# Nanobody design against a Hyphomicrobiales thioredoxin-like protein

A helical methionine, met by three side chains of the starting nanobody, is the landmark of this site on a thioredoxin-like fold domain-containing protein from Hyphomicrobiales. All structures and binding outcomes here are computed, and none comes from an experiment.

Target sequence: MPLLLSLPAFAAELVMYTRNGCPFCLRFEREVAPVYAKTREGKAAPLRRIDLPAGGVRGEGLREPVIATPTFVLVEEGEEVGRITGYLNDDMFWGLLGRLVAVIETPDQVQRSGTQTQ

Starting nanobody: QVQLVESGGGLVQAGDSLRLSCAASGRTPSDYMDGWFRQALGKEREFVAVIIPPFGADYYTDSVKGRFTISRDNAKNTVYLQMNSLKPEDTAVYYCARFLLSYVSFSGFGDNHSYWGQGTQVTVSS

The predicted pose of the binder on its target:
């Protein structure tokens, strides 16, 4: 008799490399962070913050070093899918992130439905 | 390989309009976006506007919102920047860029994940 298994949600996260006092990091924290976890994108890729050391980071799962703040790296199952280096405003952030999240849902092509689903 | 060629720059007076064009040729990876950057004398290259296929969502730096409009003609593989109500602080070399969607950067420097034109000068006199 087969065991009924619960399928997990997306195993993705958005890693924000940040630094204390970084002006655009503070703008992100004011404009996006308060609502992020409540959004479809935030549920699909929960936000995790990492303080960026002075020399940057290079590591397993990153396609290239991270040397600037803020840098947002979309990671799926421990591997970088893509990144956004910099932050200008919330409209642009949501547009870019939405496109990246859609790539992990449909890897060959981005297809927009009427509503974003997991 | 993608080649990007800007045109439409020139000398204009404050309050005038200009339309920049960026013709793309060659093959592009499937997931990309097009943008405009500018570099004023003695300053770092800065982001101006971006348009994201397939639906054409567009975004702007704060200083040009309401004055500049980015658009794309897919049949001509050309992206445009309509610049209205030009101000002296808009004086710069304007660069067209194409980025792989997974590697967006607002630093303005080219890398193996982006393609850039050679730029077109826009000068706005008061």
């Amino acid at each position: 008799m087969p065991l009924l298994l619960s399928l997990p949600a997306f195993a993705a996260e958005l890693v924000m490399y940040t630094r204390n006092g970084c002006p655009f990091c503070l703008r992100f924290e004011r404009e996006v962070a308060p609502v992020y976890a409540k959004t479809r994108e935030g549920k699909a890729a929960p936000l995790r913050r990492i303080d960026l050391p002075a020399g940057g980071v290079r590591g397993e799962g990153l396609r290239e070093p991270v040397i600037a703040t803020p840098t947002f790296v979309l990671v799926e199952e421990g591997e970088e899918v893509g990144r956004i280096t910099g932050y200008l405003n919330d409209d642009m952030f949501w547009g870019l992130l939405g496109r990246l999240v859609a790539v992990i849902e449909t890897p060959d092509q981005v297809q927009r439905s009427g509503t974003q689903t997991q | 390989q993608v080649q990007l060629v800007e045109s439409g720059g020139g000398l204009v007076q404050a309050g005038d309009s200009l339309r920049l064009s960026c013709a793309a040729s060659g093959r592009t990876p499937s997931d990309y976006m097009d943008g405009w950057f500018r570099q004023a004398l003695g300053k770092e290259r800065e982001f101006v506007a971006v348009i994201i296929p397939p639906f054409g969502a567009d975004y702007y730096t704060d200083s040009v919102k309401g004055r500049f409009t980015i658009s794309r003609d897919n049949a001509k593989n050309t992206v445009y920047l309509q610049m209205n109500s030009l101000k002296p602080e808009d004086t710069a070399v304007y660069y067209c860029a194409r980025f792989l969607l997974s590697y967006v950067s607002f630093s303005g420097f080219g890398d193996n994940h982006s393609y850039w034109g050679q730029g077109t000068q826009v000068t706005v006199s008061s």

Numbering is sequential along each chain, not by an antibody scheme. The methionine is target M92, which forms a hydrophobic patch with L88 and L96. Nearby, target R83 and T85 offer a strand edge that pairs with the backbone of binder CDR3, while R63 and E64 add a charged loop. Each variant is compared with its parent, the best design up to that point.

## 1. F106L

Binder F106, in CDR3, makes a backbone hydrogen bond with target T85 and rests against G86, L88, M92 and L96. With leucine here, predicted affinity increases, and the variant becomes the parent. L106 keeps everything but the G86 contact, so a compact, branched side chain may fit the patch more comfortably than a ring.

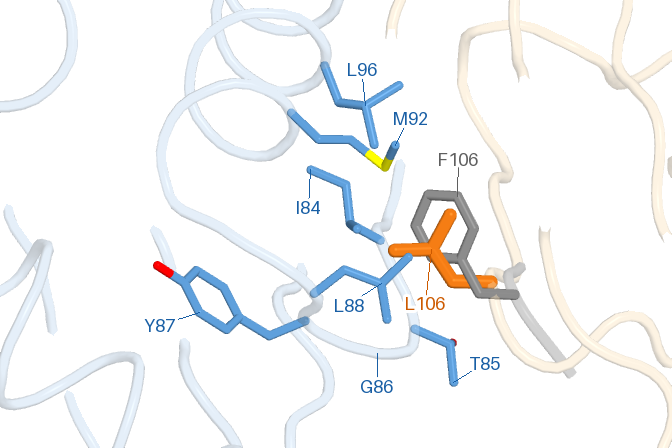
F106L beside target T85, L88, M92 and L96, with the old side chain gray, the new one orange and target residues blue. Throughout, dashed lines are the polar contacts of just the one model drawn; the discussion ignores those that don't recur across predictions.

## 2. H113E

Binder H113, in CDR3, hydrogen bonds to target E64. The glutamate variant comes out behind in the prediction and is dropped. E113 forms a salt bridge with target R63, but gives up the original bond and brings a negative charge near E64, which probably offsets the gain.

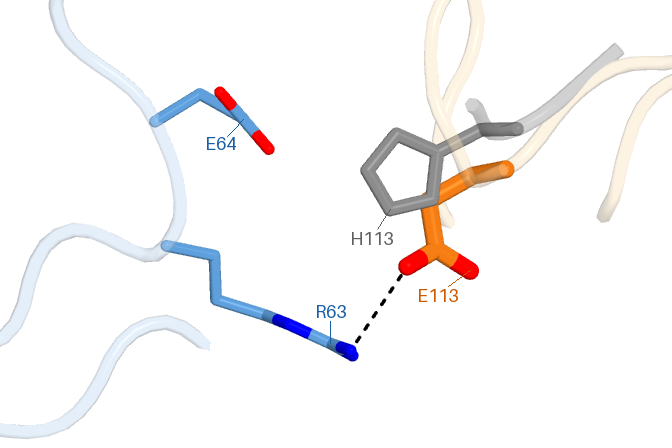
H113E with target R63 and E64.

## 3. S102L and Y103N

In CDR3, binder S102 pairs with the backbone of target R83, and Y103 lies against E64 and R83. Predicted binding is weaker, so the parent stays. L102 keeps the pairing and reaches target L100 and V103, while N103 touches only R83. Binder P53 also loses its backbone bond to target R99. The cost cannot be assigned to either mutation alone.

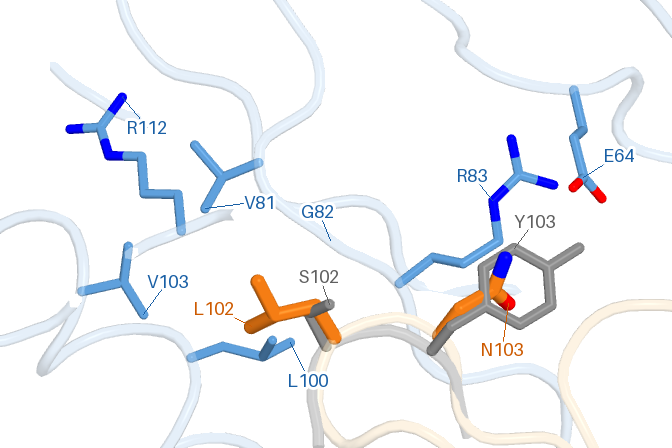
S102L and Y103N with target E64, R83, L100 and V103.

## 4. S30R

Binder S30, in CDR1, has no consistent contact with the target. Arginine leaves predicted affinity about level and is not kept. It merely brushes target S113, presumably too far out on the rim to matter.

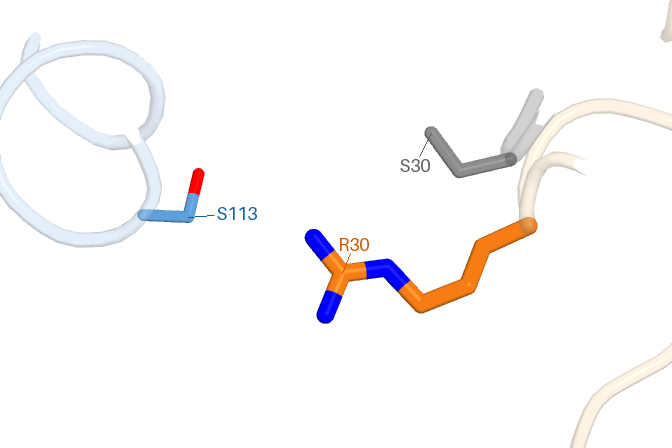
S30R near target S113.

## 5. L106M

Binder L106 bonds to the backbone of target T85 and touches L88, M92 and L96. Predicted affinity decreases with methionine, so leucine remains. M106 gains target G86 and Y87 but loses L96. The flexible chain seems to drift toward the loop, covering the helical part of the patch less well.

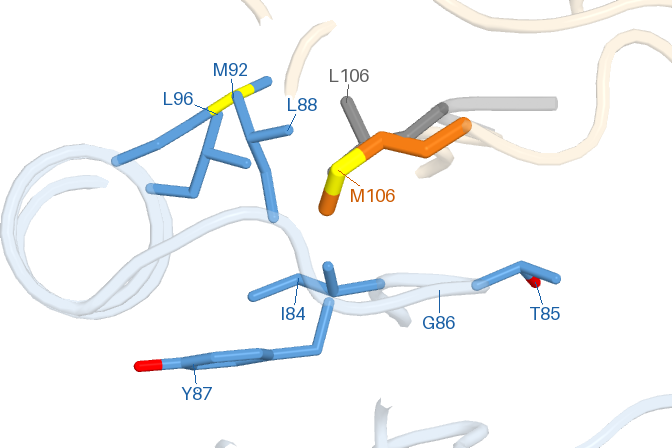
L106M with target G86, Y87, L88, M92 and L96.

## 6. S102F

Binder S102 meets the target through its backbone bond with R83. The prediction puts phenylalanine behind, and serine stays. F102 retains that bond and adds target L100 and V103, while neighboring Y103 shifts from target E64 to R63. Bulk here may displace the loop enough to outweigh the added hydrophobic contact.

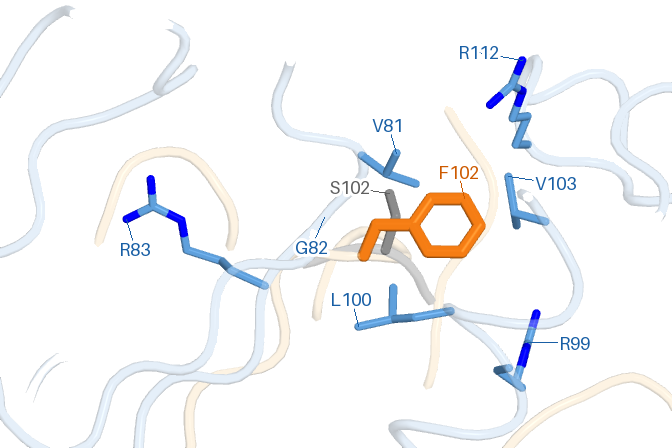
S102F with target R83, L100 and V103.

## 7. D31N and S105N

Binder D31, in CDR1, makes no lasting contact, and S105, in CDR3, only grazes target T85. Predicted binding is much stronger, and both mutations enter the parent. N105 now sits against T85, and binder V104 gains target I84, while N31 remains out of contact. A closer fit along the strand is a plausible cause, but removing the charge at 31 could also contribute.

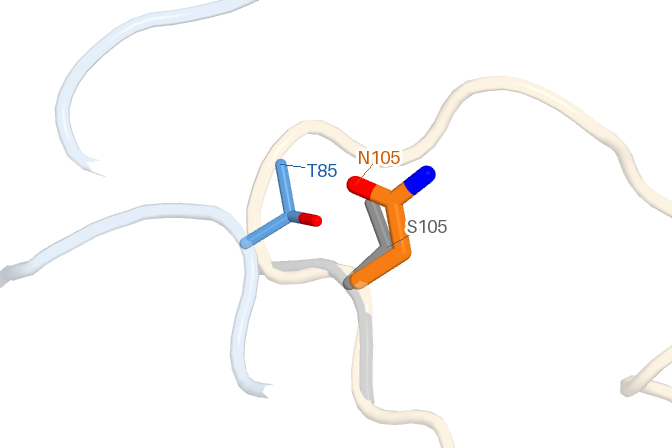
S105N beside target T85.

## 8. S102L

In this parent, binder S102 hydrogen bonds to target R63 as well as pairing with R83. Leucine lowers predicted affinity and is discarded. It reaches target L100 and V103 but cannot bond to R63, and binder V104 loses target I84. The lost bond and a looser strand fit probably both count.

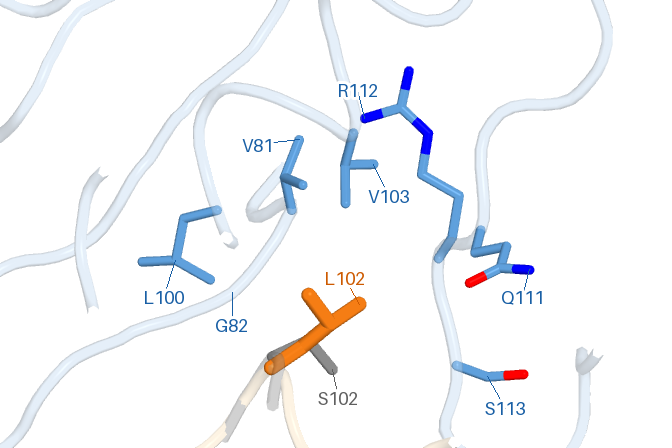
S102L with target V81, G82, L100 and V103.

## 9. S102L and Y103N

Binder S102 bonds to target R63 and R83, and Y103 touches E64 and R83. Together these mutations leave predicted binding roughly unchanged, and the parent stands. L102 again trades R63 for target L100 and V103, while N103 hydrogen bonds to E64. Since leucine alone comes out behind on this parent, that new bond may be compensating.

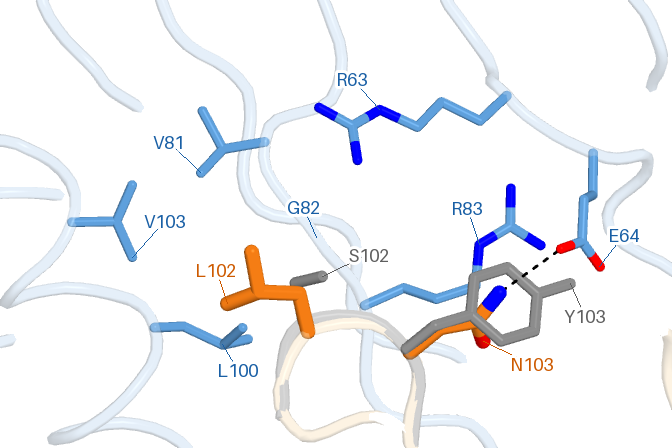
S102L and Y103N with target R63, E64, R83, L100 and V103.

## 10. S102F

Phenylalanine replaces binder S102, the partner of target R63 and R83. Predicted affinity falls sharply, and the mutation is rejected. The ring spreads over target L100, V103, V110 and R112, but serine's bond to R63 is gone. Binder Y103 moves from target E64 to R63, and V104 loses I84, suggesting that the ring gains its contacts at its neighbors' expense.

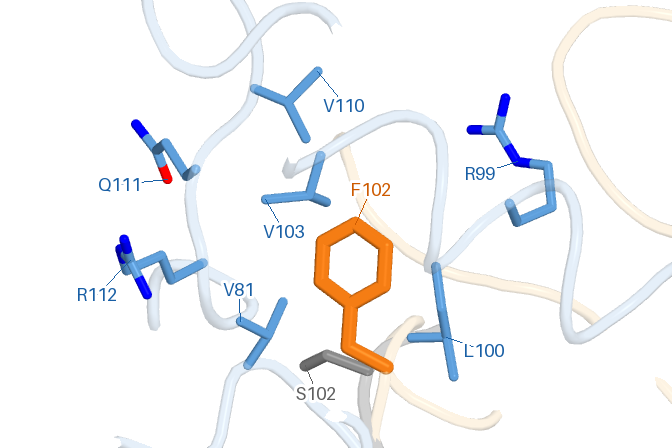
S102F with target L100, V103, V110 and R112.

## 11. Y59R and S107D

Binder Y59, in CDR2, covers target D91, M92 and G95, while S107, in CDR3, lightly touches T85. The variant comes out far behind in the prediction, and neither mutation is kept. R59 forms a salt bridge with D91 but loses G95, and D107 skims target A68, T85 and G86. Binder L106 loses M92, and V104 loses I84. Two new charges beside the hydrophobic patch may disturb it, though their effects are not separated.

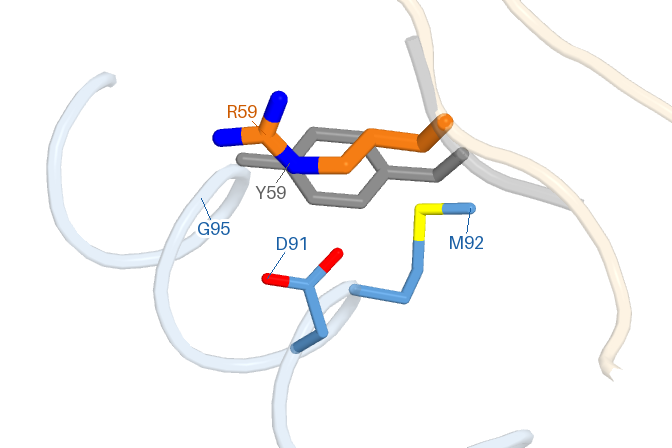
Y59R with target D91, M92 and G95.

## 12. S107N

Binder S107 makes only slight contact with target T85. With asparagine, predicted binding is stronger, and this variant becomes the parent. N107 brushes target A68, T85 and G86, much as aspartate does. A neutral amide may suit this uncharged spot, but such faint contacts do not explain the gain.

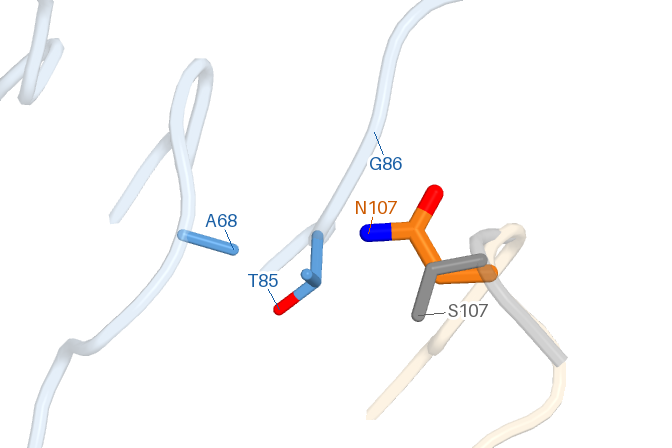
S107N near target A68, T85 and G86.

## 13. S102L and Y103N

Binder S102 still bonds to target R63 and R83, and Y103 now lies against R63, E64 and R83. Predicted affinity decreases, so the parent is retained. L102 reaches target L100 and V103, and N103 bonds to E64 and touches R83. Both positions lose R63, which may cost more now that tyrosine also contacts it.

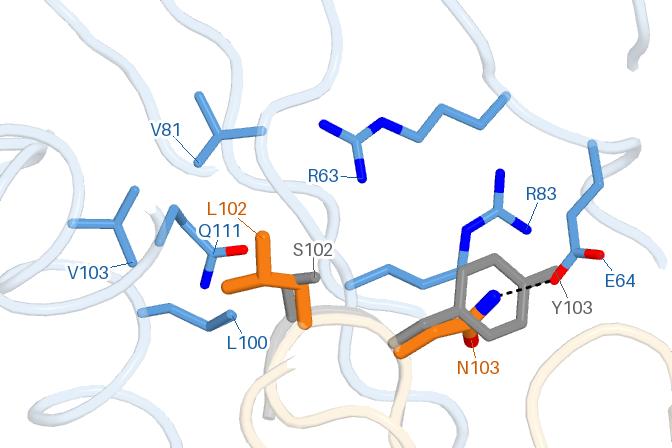
S102L and Y103N with target R63, E64, R83, L100 and V103.

## 14. S30R and Y103N

Binder S30 grazes target V110, while Y103 rests against R63, E64 and R83. The prediction shows no real difference, and neither mutation is carried forward. R30 brushes target R99 and Q118, N103 only skims E64 and R83, and binder D111 comes near the like-charged E64. The contacts do not explain the tie, though it suggests that tyrosine is not essential.

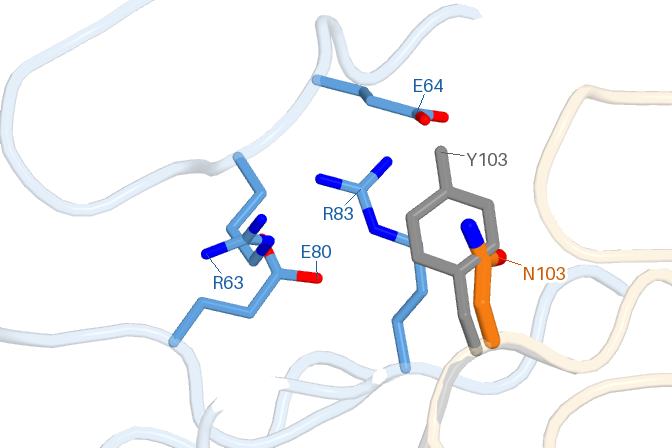
Y103N with target R63, E64 and R83.

## 15. P53T and Y59F

In CDR2, binder P53 lightly touches target R99, and Y59 covers D91, M92 and G95. Predicted binding weakens, leaving the parent in place. T53 has no regular contact, and F59 loses G95. Binder F55 replaces I52 against target R99, and binder D62 loses its hydrogen bond to N89. Removing either the rigid proline or the tyrosine hydroxyl could account for this rearrangement.

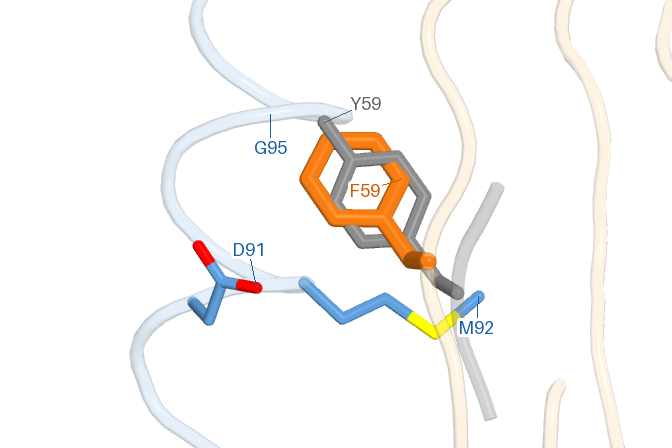
Y59F with target D91, M92 and G95.

## 16. N31H and V104Q

Binder N31 grazes target Q116, while V104, in CDR3, pairs with the backbone of R83 and T85 and touches L96. Predicted affinity drops steeply, and both mutations are dropped. The nanobody adopts a different pose, with H31 against target I67 and A68 and Q104 just reaching I67. Replacing a strand-favoring, hydrophobic valine with a polar residue probably undoes the pairing, although H31 may share responsibility.

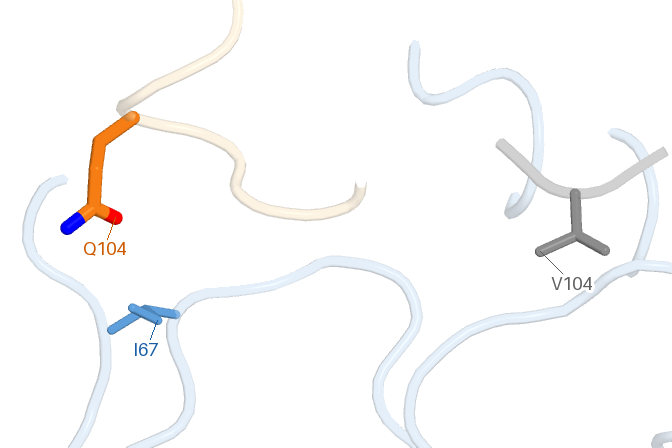
V104Q near target I67, with the old binder laid onto the new pose.

## 17. S102L

Binder S102 holds its bonds to target R63 and R83 in this parent. Leucine comes out far behind in the prediction, and serine is retained. L102 keeps the backbone pairing and touches target L100 and V103, but loses R63. Because phenylalanine also falls behind in variant 6, whose parent lacks the R63 bond, size probably matters alongside hydrogen bonding.

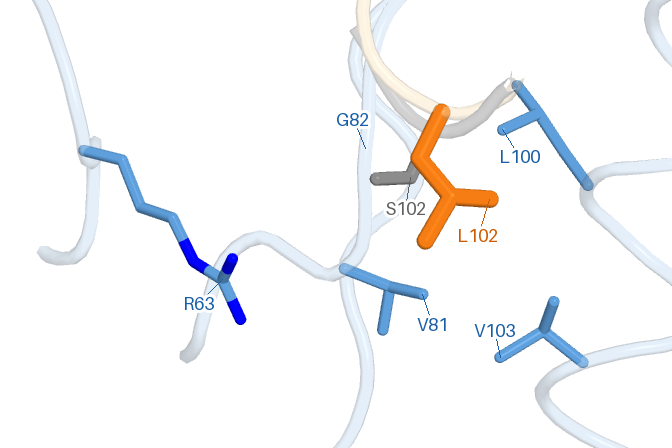
S102L with target R63, L100 and V103.

## The resulting design

The best design is variant 12, which carries D31N, S105N, F106L and S107N. Its predicted binding is much stronger than that of the starting nanobody, and its interface is modelled with confidence.

Final sequence: QVQLVESGGGLVQAGDSLRLSCAASGRTPSNYMDGWFRQALGKEREFVAVIIPPFGADYYTDSVKGRFTISRDNAKNTVYLQMNSLKPEDTAVYYCARFLLSYVNLNGFGDNHSYWGQGTQVTVSS

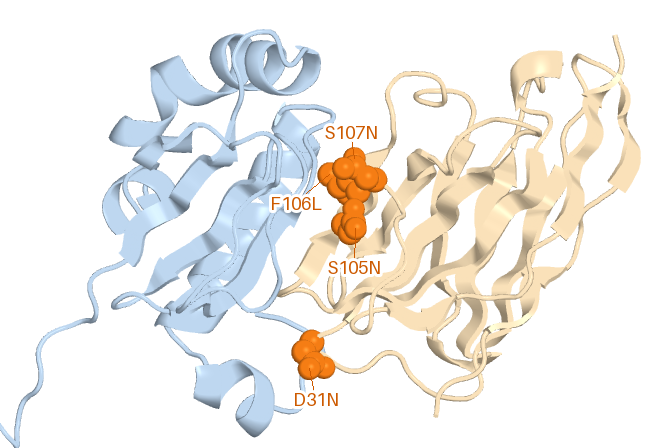
The whole final complex, with the target pale blue, the binder pale orange and side chains that differ from the start as orange spheres.

## What this target wants from a binder

The predictions favor a CDR3 that pairs with target R83 and T85 through the backbone of binder positions 102, 104 and 106. Position 102 suits a small, polar serine that can reach target R63. Valine at 104 and leucine at 106 cover the hydrophobic patch, with leucine preferred over phenylalanine and methionine. Neutral asparagine is favored at 107, and at 31 and 105 as a pair. Positions 30 and 103 appear more tolerant.

Binder M33, F47 and Y59 complete the cover over target L88, M92 and L96, and I52 meets R99. At the edge, the backbone of binder Y60 bonds to target N89, while D62 engages both N89 and R27. Of these supporting residues only Y59 is varied, and never alone.

The predictions disfavor bulky hydrophobic residues at binder 102 and glutamate at 113. Paired mutations also argue for caution with a polar residue at 104, new charges at 59 and 107, and losing P53 or the Y59 hydroxyl. Extra salt bridges or hydrophobic contacts do not reliably raise predicted affinity here when they displace existing interactions.